# Editing a nanobody against a DUF952 protein

The target is a DUF952 domain-containing protein from Parvularcula marina, possibly just one domain of it.

Target sequence: MSPFREGYLYRLCCPAQWDGLRKCEHVPYSPDDAHDGFFHMSTPVQVLETAAKHYAMHPKLVAIGCPDSAPGELLKWEPSRGGALFPHVYGDVLTEWFDHLVPLIKQADGYVPVPGAEENI

Starting nanobody: QVQLQESGGGLVQAGGSLRLSCVASGRTIEDDTVVWFRQAPGKERKFVAAIMDTLTFYAESVKGRFTISRDNAKNTVHLQMNSLKPEDTAVYYCHSYDDEEGRHYWGKGTQVTVSS

This is the structural model for those sequences.
Amino acid sequence: MSPFREGYLYRLCCPAQWDGLRKCEHVPYSPDDAHDGFFHMSTPVQVLETAAKHYAMHPKLVAIGCPDSAPGELLKWEPSRGGALFPHVYGDVLTEWFDHLVPLIKQADGYVPVPGAEENI
Amino acid sequence: QVQLQESGGGLVQAGGSLRLSCVASGRTIEDDTVVWFRQAPGKERKFVAAIMDTLTFYAESVKGRFTISRDNAKNTVHLQMNSLKPEDTAVYYCHSYDDEEGRHYWGKGTQVTVSS
Repeated sequence: MSPFREGYLYRLCCPAQWDGLRKCEHVPYSPDDAHDGFFHMSTPVQVLETAAKHYAMHPKLVAIGCPDSAPGELLKWEPSRGGALFPHVYGDVLTEWFDHLVPLIKQADGYVPVPGAEENI
Repeated sequence: QVQLQESGGGLVQAGGSLRLSCVASGRTIEDDTVVWFRQAPGKERKFVAAIMDTLTFYAESVKGRFTISRDNAKNTVHLQMNSLKPEDTAVYYCHSYDDEEGRHYWGKGTQVTVSS
């Protein structure tokens, strides 16, 4: 069973990033976010593919999740390669939005959730 | 070559406490994701708690009662179990994910029995 929740949006980071930023008021934009002008997020069905394609250099990751209602009007759904809509946040991203944490471990061809592990935060 | 050994199980009355240890030999588990699972007779193995670097994760049924921690000087991960209930009765297994080699290691388990 997938630990990712319907109606949630996820952001990938390494464990050390989350450990540091959970003490901060907002989640900083990555260099890619700053270049593109919005904060990238993933849906439950997109998050593992995003990890495999864009985060492959990390031995382990965490997915931090928030309800898709949390960004409010800042959330836009925009097409990407393949025509699928991806969630983009135009504006400040508050750490307090995130209430779900899913640990991921690297395997040969991507990432998988640690079986049964997840955390409400 | 690589071995995980659990200890600290036993018989305890409901409301009591136990501290489990998982000691690794043959490699350092400091950078591993370490997970405690438990298995009651005739049941599937269930997640209890995990530690990934400094982040900790708990099954809802144990949250607030169990604490996972790491002692890297002793190459050991602990599970402090407080306010134990008969439902916690199981064999507890330590599992380590070696992210460098993509390997999984299992301990042999330690029995925890909580009497009412």

The site combines a helical patch around Pro15 and Asp19, strands carrying Lys60 and Leu101 through Gln107, and a loop from Val114 to Asn120. The nanobody, or binder, is numbered sequentially along its chain, without an antibody scheme.

Every structure and every effect on binding described here comes from computation, not experiment. Each design is made from the best so far, the current lead, and compared with it.

## E101D + H104Q

Both positions lie in the binder's CDR3. Glu101 has no steady target contact, while His104 grazes the target's Ile105 and Gln107. The predicted binding outlook is positive, and this design becomes the current lead.

Asp101 also stays clear of the target, and Gln104 only brushes Gln107. Binder framework residue Phe37 gains contact with target Pro115, suggesting an indirect benefit that cannot be assigned to either edit.

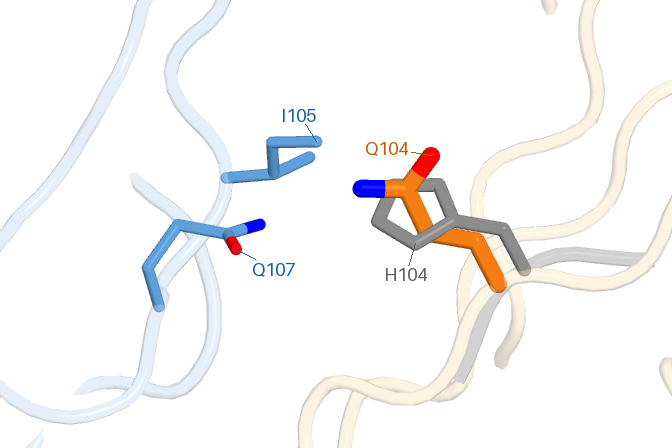
H104Q near target Ile105 and Gln107, with the old side chain gray, the new one orange and target residues blue. Each close-up shows one of several predicted models, with close polar atoms joined by dashes; the text goes by what most predictions agree on, which may be fewer bonds.

## F57W + Y97W

Binder Phe57, in CDR2, lies against target Leu101, Pro103, Glu118 and Glu119. Tyr97, in CDR3, touches Ile105 and Lys106 and hydrogen-bonds to the latter's backbone. In predicted binding, this pair is a large step backward.

Trp57 loses the glutamates, Trp97 trades Lys106 for Val112 and Pro115, and binder Lys63 loses its salt bridge to Glu119. One or both larger rings may fit poorly.

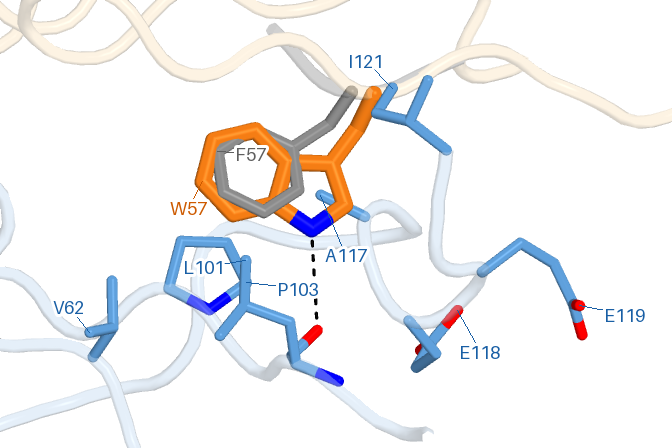
F57W beside target Leu101, Pro103, Glu118 and Glu119.

## T54S

Binder Thr54, in CDR2, hydrogen-bonds to Asp19 on the target's helix. Introducing serine leaves predicted affinity about the same, so the current lead stays.

Serine retains the hydroxyl and the hydrogen bond, suggesting that threonine's methyl group adds little.

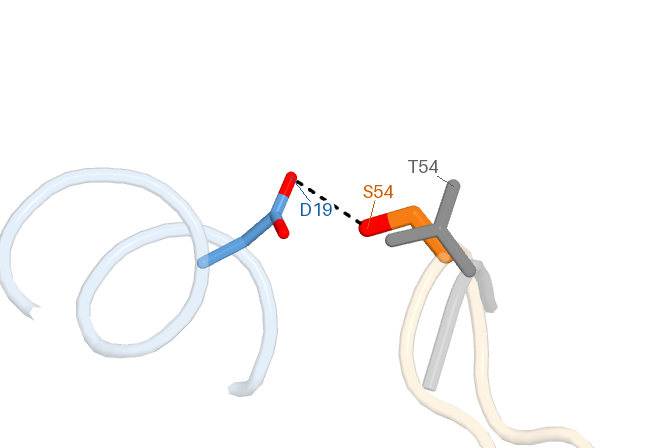
T54S beside target Asp19.

## Y97G

This edit removes the binder side chain that meets target Ile105 and Lys106. The design is predicted to bind far more loosely.

Gly97 makes no steady contact, and binder Phe37 loses Pro115. Stripping away the ring probably uncovers hydrophobic surface, and glycine may also loosen CDR3.

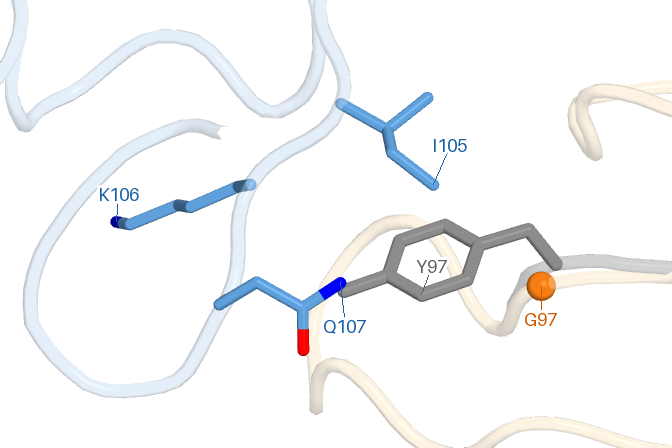
Y97G beside target Ile105, Lys106 and Gln107.

## T54F + L55V

In the binder's CDR2, Thr54 bonds to target Asp19, and Leu55 rests on Pro15 and Trp18. The predicted outlook is neutral, and neither edit is kept.

Phe54 gives up the hydrogen bond but lies against Ala16 and Asp19, while Val55 keeps leucine's partners. New packing may offset the lost bond. Binder Phe57 also exchanges Glu118 and Glu119 for Val62, and Lys63 gains a hydrogen bond to Asn120's backbone.

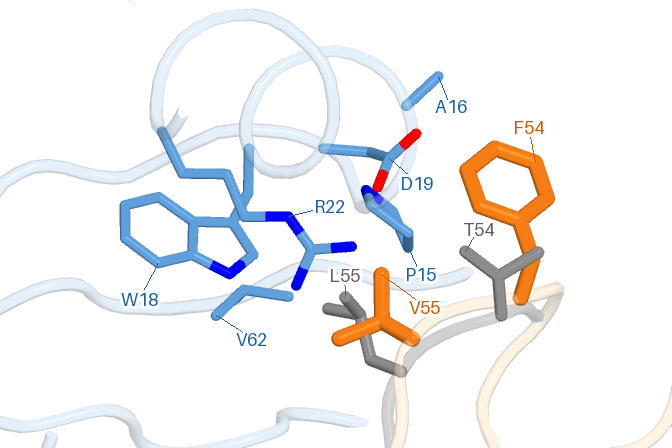
T54F + L55V beside target Pro15, Ala16, Trp18 and Asp19.

## D53Q + Y97L

Binder Asp53, in CDR2, touches target Pro15 and forms a salt bridge with Lys60, while Tyr97 meets Ile105 and Lys106. In modelled binding, this design falls far behind the current lead.

Uncharged Gln53 keeps both neighbours but cannot make the salt bridge. Leu97 retains only Ile105, and binder Phe37 loses Pro115. Either edit could be responsible.

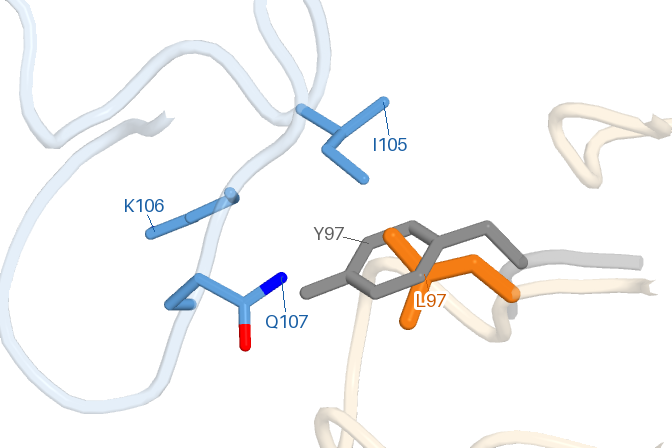
Y97L beside target Ile105, Lys106 and Gln107.

## G102L

Binder Gly102, in CDR3, only skims target Lys106 and Gln107. Introducing leucine raises predicted affinity, and this design becomes the current lead.

Leu102 settles against Lys106, Gln107 and Ala108. Even polar residues have nonpolar stretches, which leucine probably covers where glycine cannot. Binder Phe57 leaves the glutamates and Lys63 reaches Asn120, but these shifts also accompany the neutral T54F + L55V, so the new packing is the likelier cause.

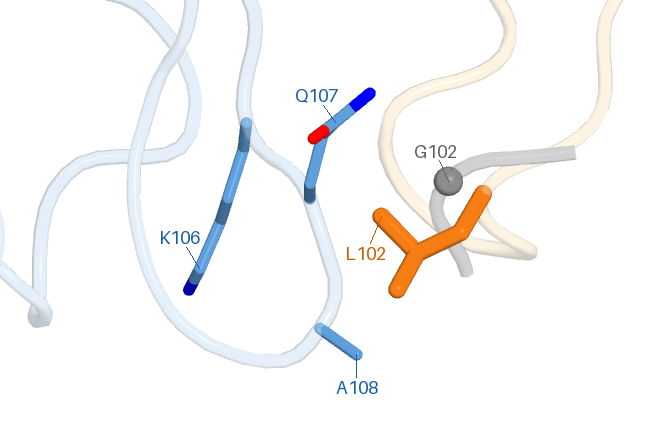
G102L beside target Lys106, Gln107 and Ala108.

## T54S with Leu102 in place

Binder Thr54 still hydrogen-bonds to target Asp19. With serine here, the design is expected to bind much like the current lead, which stays.

The bond survives again, consistent with the methyl group being dispensable.

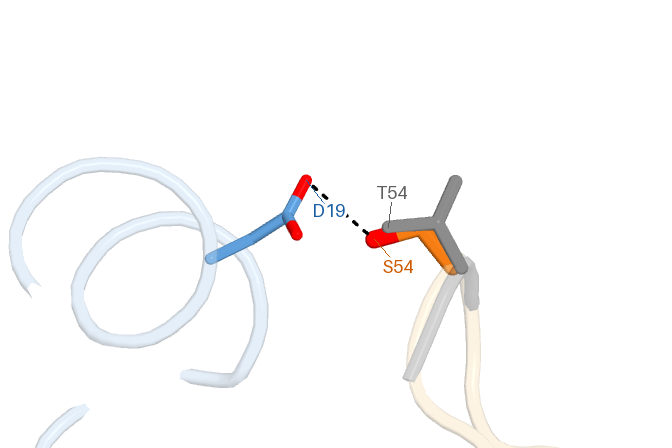
T54S next to target Asp19.

## V35Y

Binder Val35, in CDR1, touches Val114 in the target's loop. The predicted outlook for tyrosine here is strongly negative.

Tyr35 still meets Val114, but binder Phe37 loses Pro115. Tyr97 regains its hydrogen bond to Lys106's backbone, absent in the current lead, without rescuing the design. The large ring probably crowds a space suited to valine.

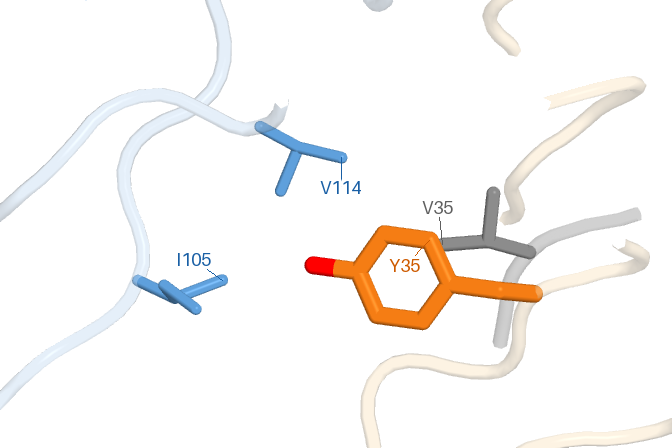
V35Y beside target Ile105 and Val114.

## D31Q

Binder Asp31, in CDR1, hydrogen-bonds through its backbone to target Lys60. In predicted binding, glutamine is neither a gain nor a loss, and it is not carried forward.

Gln31 makes the same bond. Every residue has a backbone, which probably explains why this side chain can lose its charge harmlessly.

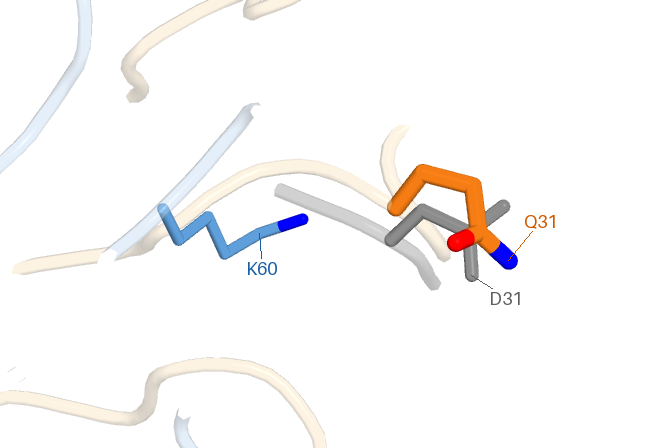
D31Q beside target Lys60.

## V34M + D98E

Neither binder Val34, in CDR1, nor Asp98, in CDR3, has a steady target contact. Introducing the pair raises predicted affinity, making this design the current lead.

The new residues also stay off the target. Binder Phe57 regains Glu119 and Tyr58 makes a backbone hydrogen bond to it, while Leu102 loses Ala108 and Lys63 lies less closely against Glu119. The edits may reposition the loops, but the contacts give no clear explanation.

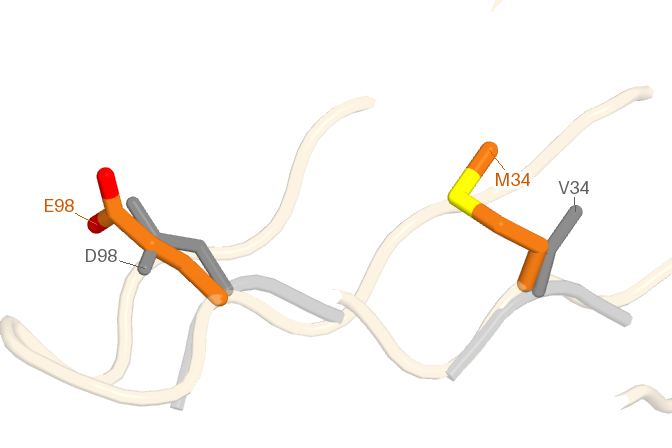
V34M + D98E, with no target residue close enough to be drawn.

## M52W + Y58K

In the binder's CDR2, Met52 nestles among target Pro15, Lys60 and Pro103, and Tyr58 bonds through its backbone to Glu119. This design is predicted to bind far more weakly.

It yields no reliable bound arrangement, so new contacts cannot be read. Rigid tryptophan may not fit where flexible methionine does, though the lysine could also contribute.

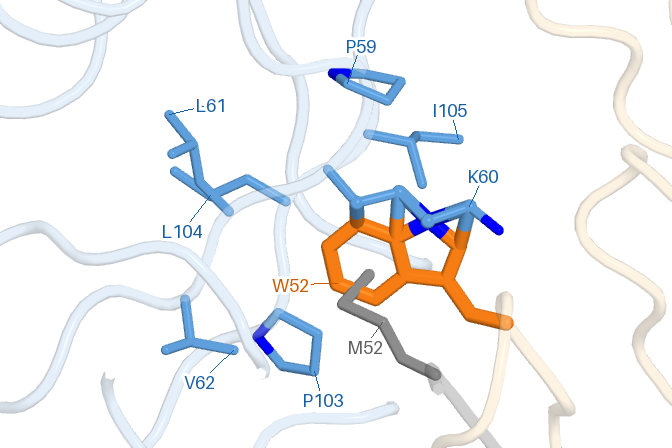
M52W near target Pro59, Lys60 and Pro103.

## T33V + D99F

Binder Thr33, in CDR1, touches target Ile105. Asp99, in CDR3, touches Pro59 and Lys60, forming a salt bridge with the lysine. The predicted outlook is negative.

Val33 keeps Ile105 and adds Lys60, while Phe99 retains only Pro59. Losing the charge pair is a plausible cause, although the edits are not tested separately.

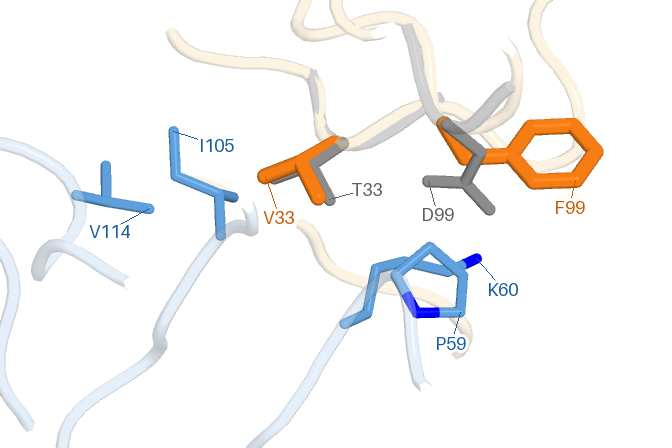
T33V + D99F beside target Pro59, Lys60 and Ile105.

## D31Y + F57K

Binder Asp31 makes its backbone bond to target Lys60, and Phe57 spans Leu101, Pro103, Glu118 and Glu119. In predicted binding, the pair is a major step backward.

The binder's placement becomes uncertain. Lysine might seem suited to the glutamates, but it probably covers Leu101 and Pro103 poorly. Tolerance of glutamine at position 31 does not clear the bulkier tyrosine of blame.

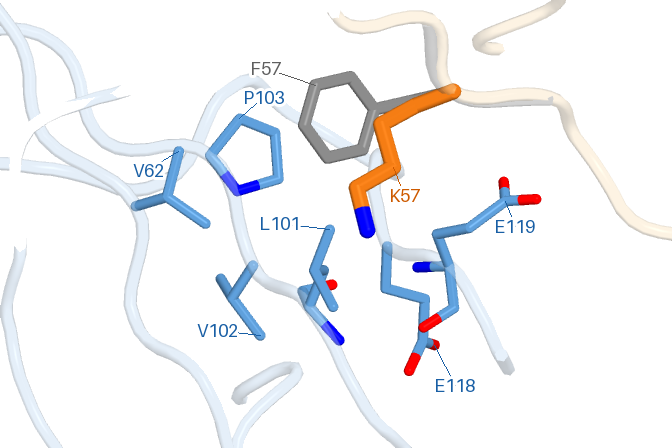
F57K laid onto the earlier design's pose, near target Leu101, Pro103, Glu118 and Glu119.

## T33Y + Y97V

Binder Thr33 and Tyr97 both lean on target Ile105. Introducing these edits sharply lowers predicted affinity.

No dependable picture of the complex emerges. A ring at position 33 apparently cannot stand in for the one removed from 97, and may add crowding of its own.

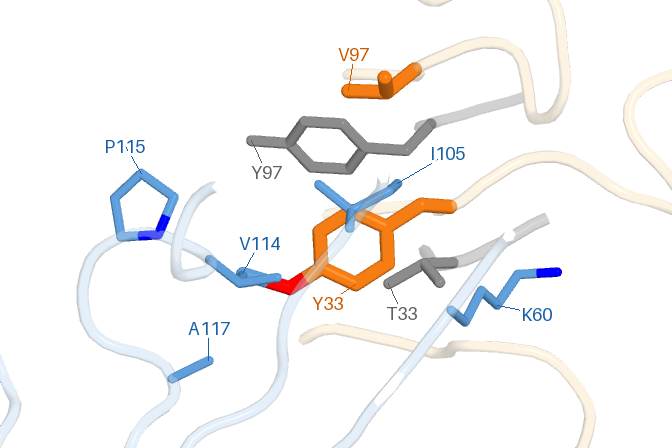
T33Y + Y97V near target Lys60, Ile105, Val114 and Pro115.

## V35I + D99P

Binder Val35 touches target Val114, while Asp99 meets Pro59 and pairs with Lys60. This design is expected to bind more loosely than the current lead.

Ile35 keeps Val114 and Tyr97 recovers its bond to Lys106's backbone, but Pro99 touches only Pro59. The lost salt bridge echoes T33V + D99F, though proline's rigidity or isoleucine's extra bulk could also matter.

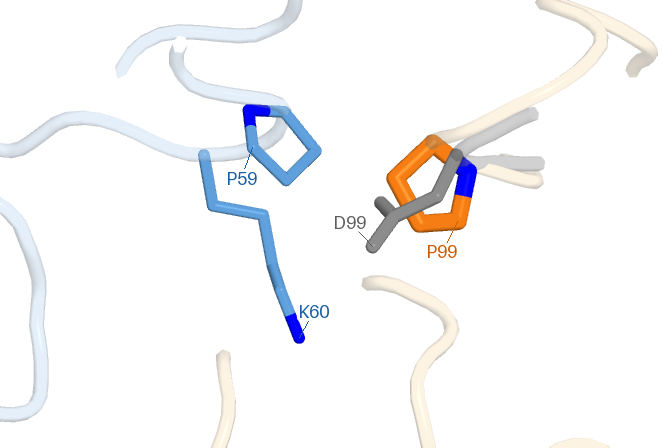
D99P beside target Pro59 and Lys60.

## Y97I

In the current lead, binder Tyr97's steady partner is target Ile105. The predicted outlook for isoleucine is strongly negative.

Ile97 still touches Ile105, yet binder Phe57 and Tyr58 lose their hold on Glu119. Being hydrophobic is apparently not enough. Since designs with tryptophan, glycine, leucine or valine here also fare badly, tyrosine's particular shape, perhaps with its hydroxyl, may help seat the whole binder.

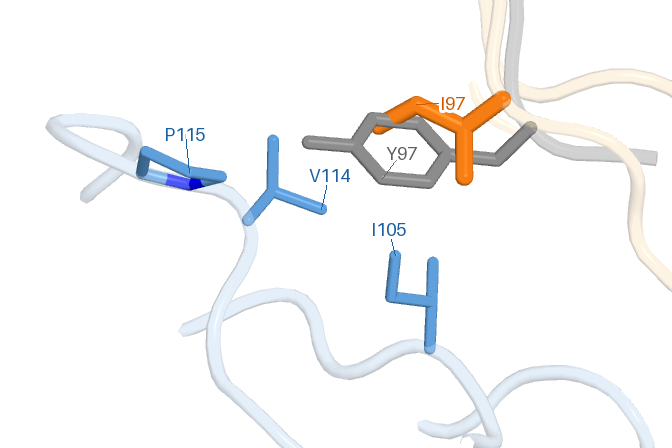
Y97I beside target Ile105, Val114 and Pro115.

## What this target wants from a binder

The best design overall carries V34M + D98E + E101D + G102L + H104Q. It is predicted to bind far better than the starting nanobody, with a confidently modelled interface.

Final sequence: QVQLQESGGGLVQAGGSLRLSCVASGRTIEDDTMVWFRQAPGKERKFVAAIMDTLTFYAESVKGRFTISRDNAKNTVHLQMNSLKPEDTAVYYCHSYEDEDLRQYWGKGTQVTVSS

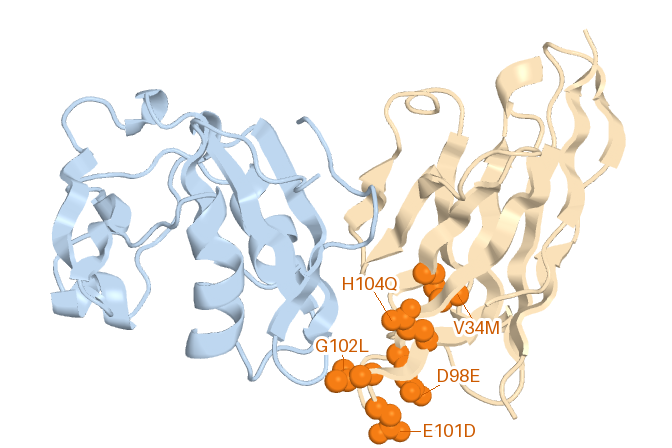
The final complex, with the target pale blue, the binder pale orange and side chains that differ from the start as orange spheres.

The predictions favor a closely fitted hydrophobic centre: binder Tyr97 and a small residue at 33 against target Ile105, compact Val35 against Val114, and Phe37 against Pro115. They also favor leucine at binder position 102, covering Lys106 and Gln107. Flexible Met52 beside Pro15 and Pro103, and aromatic Phe57 over Leu101 and Pro103, look worth keeping, though the evidence comes from paired edits.

Target Lys60 appears to want acidic partners at binder positions 53 and 99, again judging from paired edits. Binder Tyr58 and Lys63 secure Glu119 through a backbone hydrogen bond and a salt bridge. There is more freedom at binder position 31, which accepts glutamine, and at 54 and 55 along the helix, while edits outside direct contact can still help.

The predictions argue against replacing Tyr97, placing bulky rings at tightly fitted positions, putting a charge at 57, or removing the acids that pair with the target's Lys60.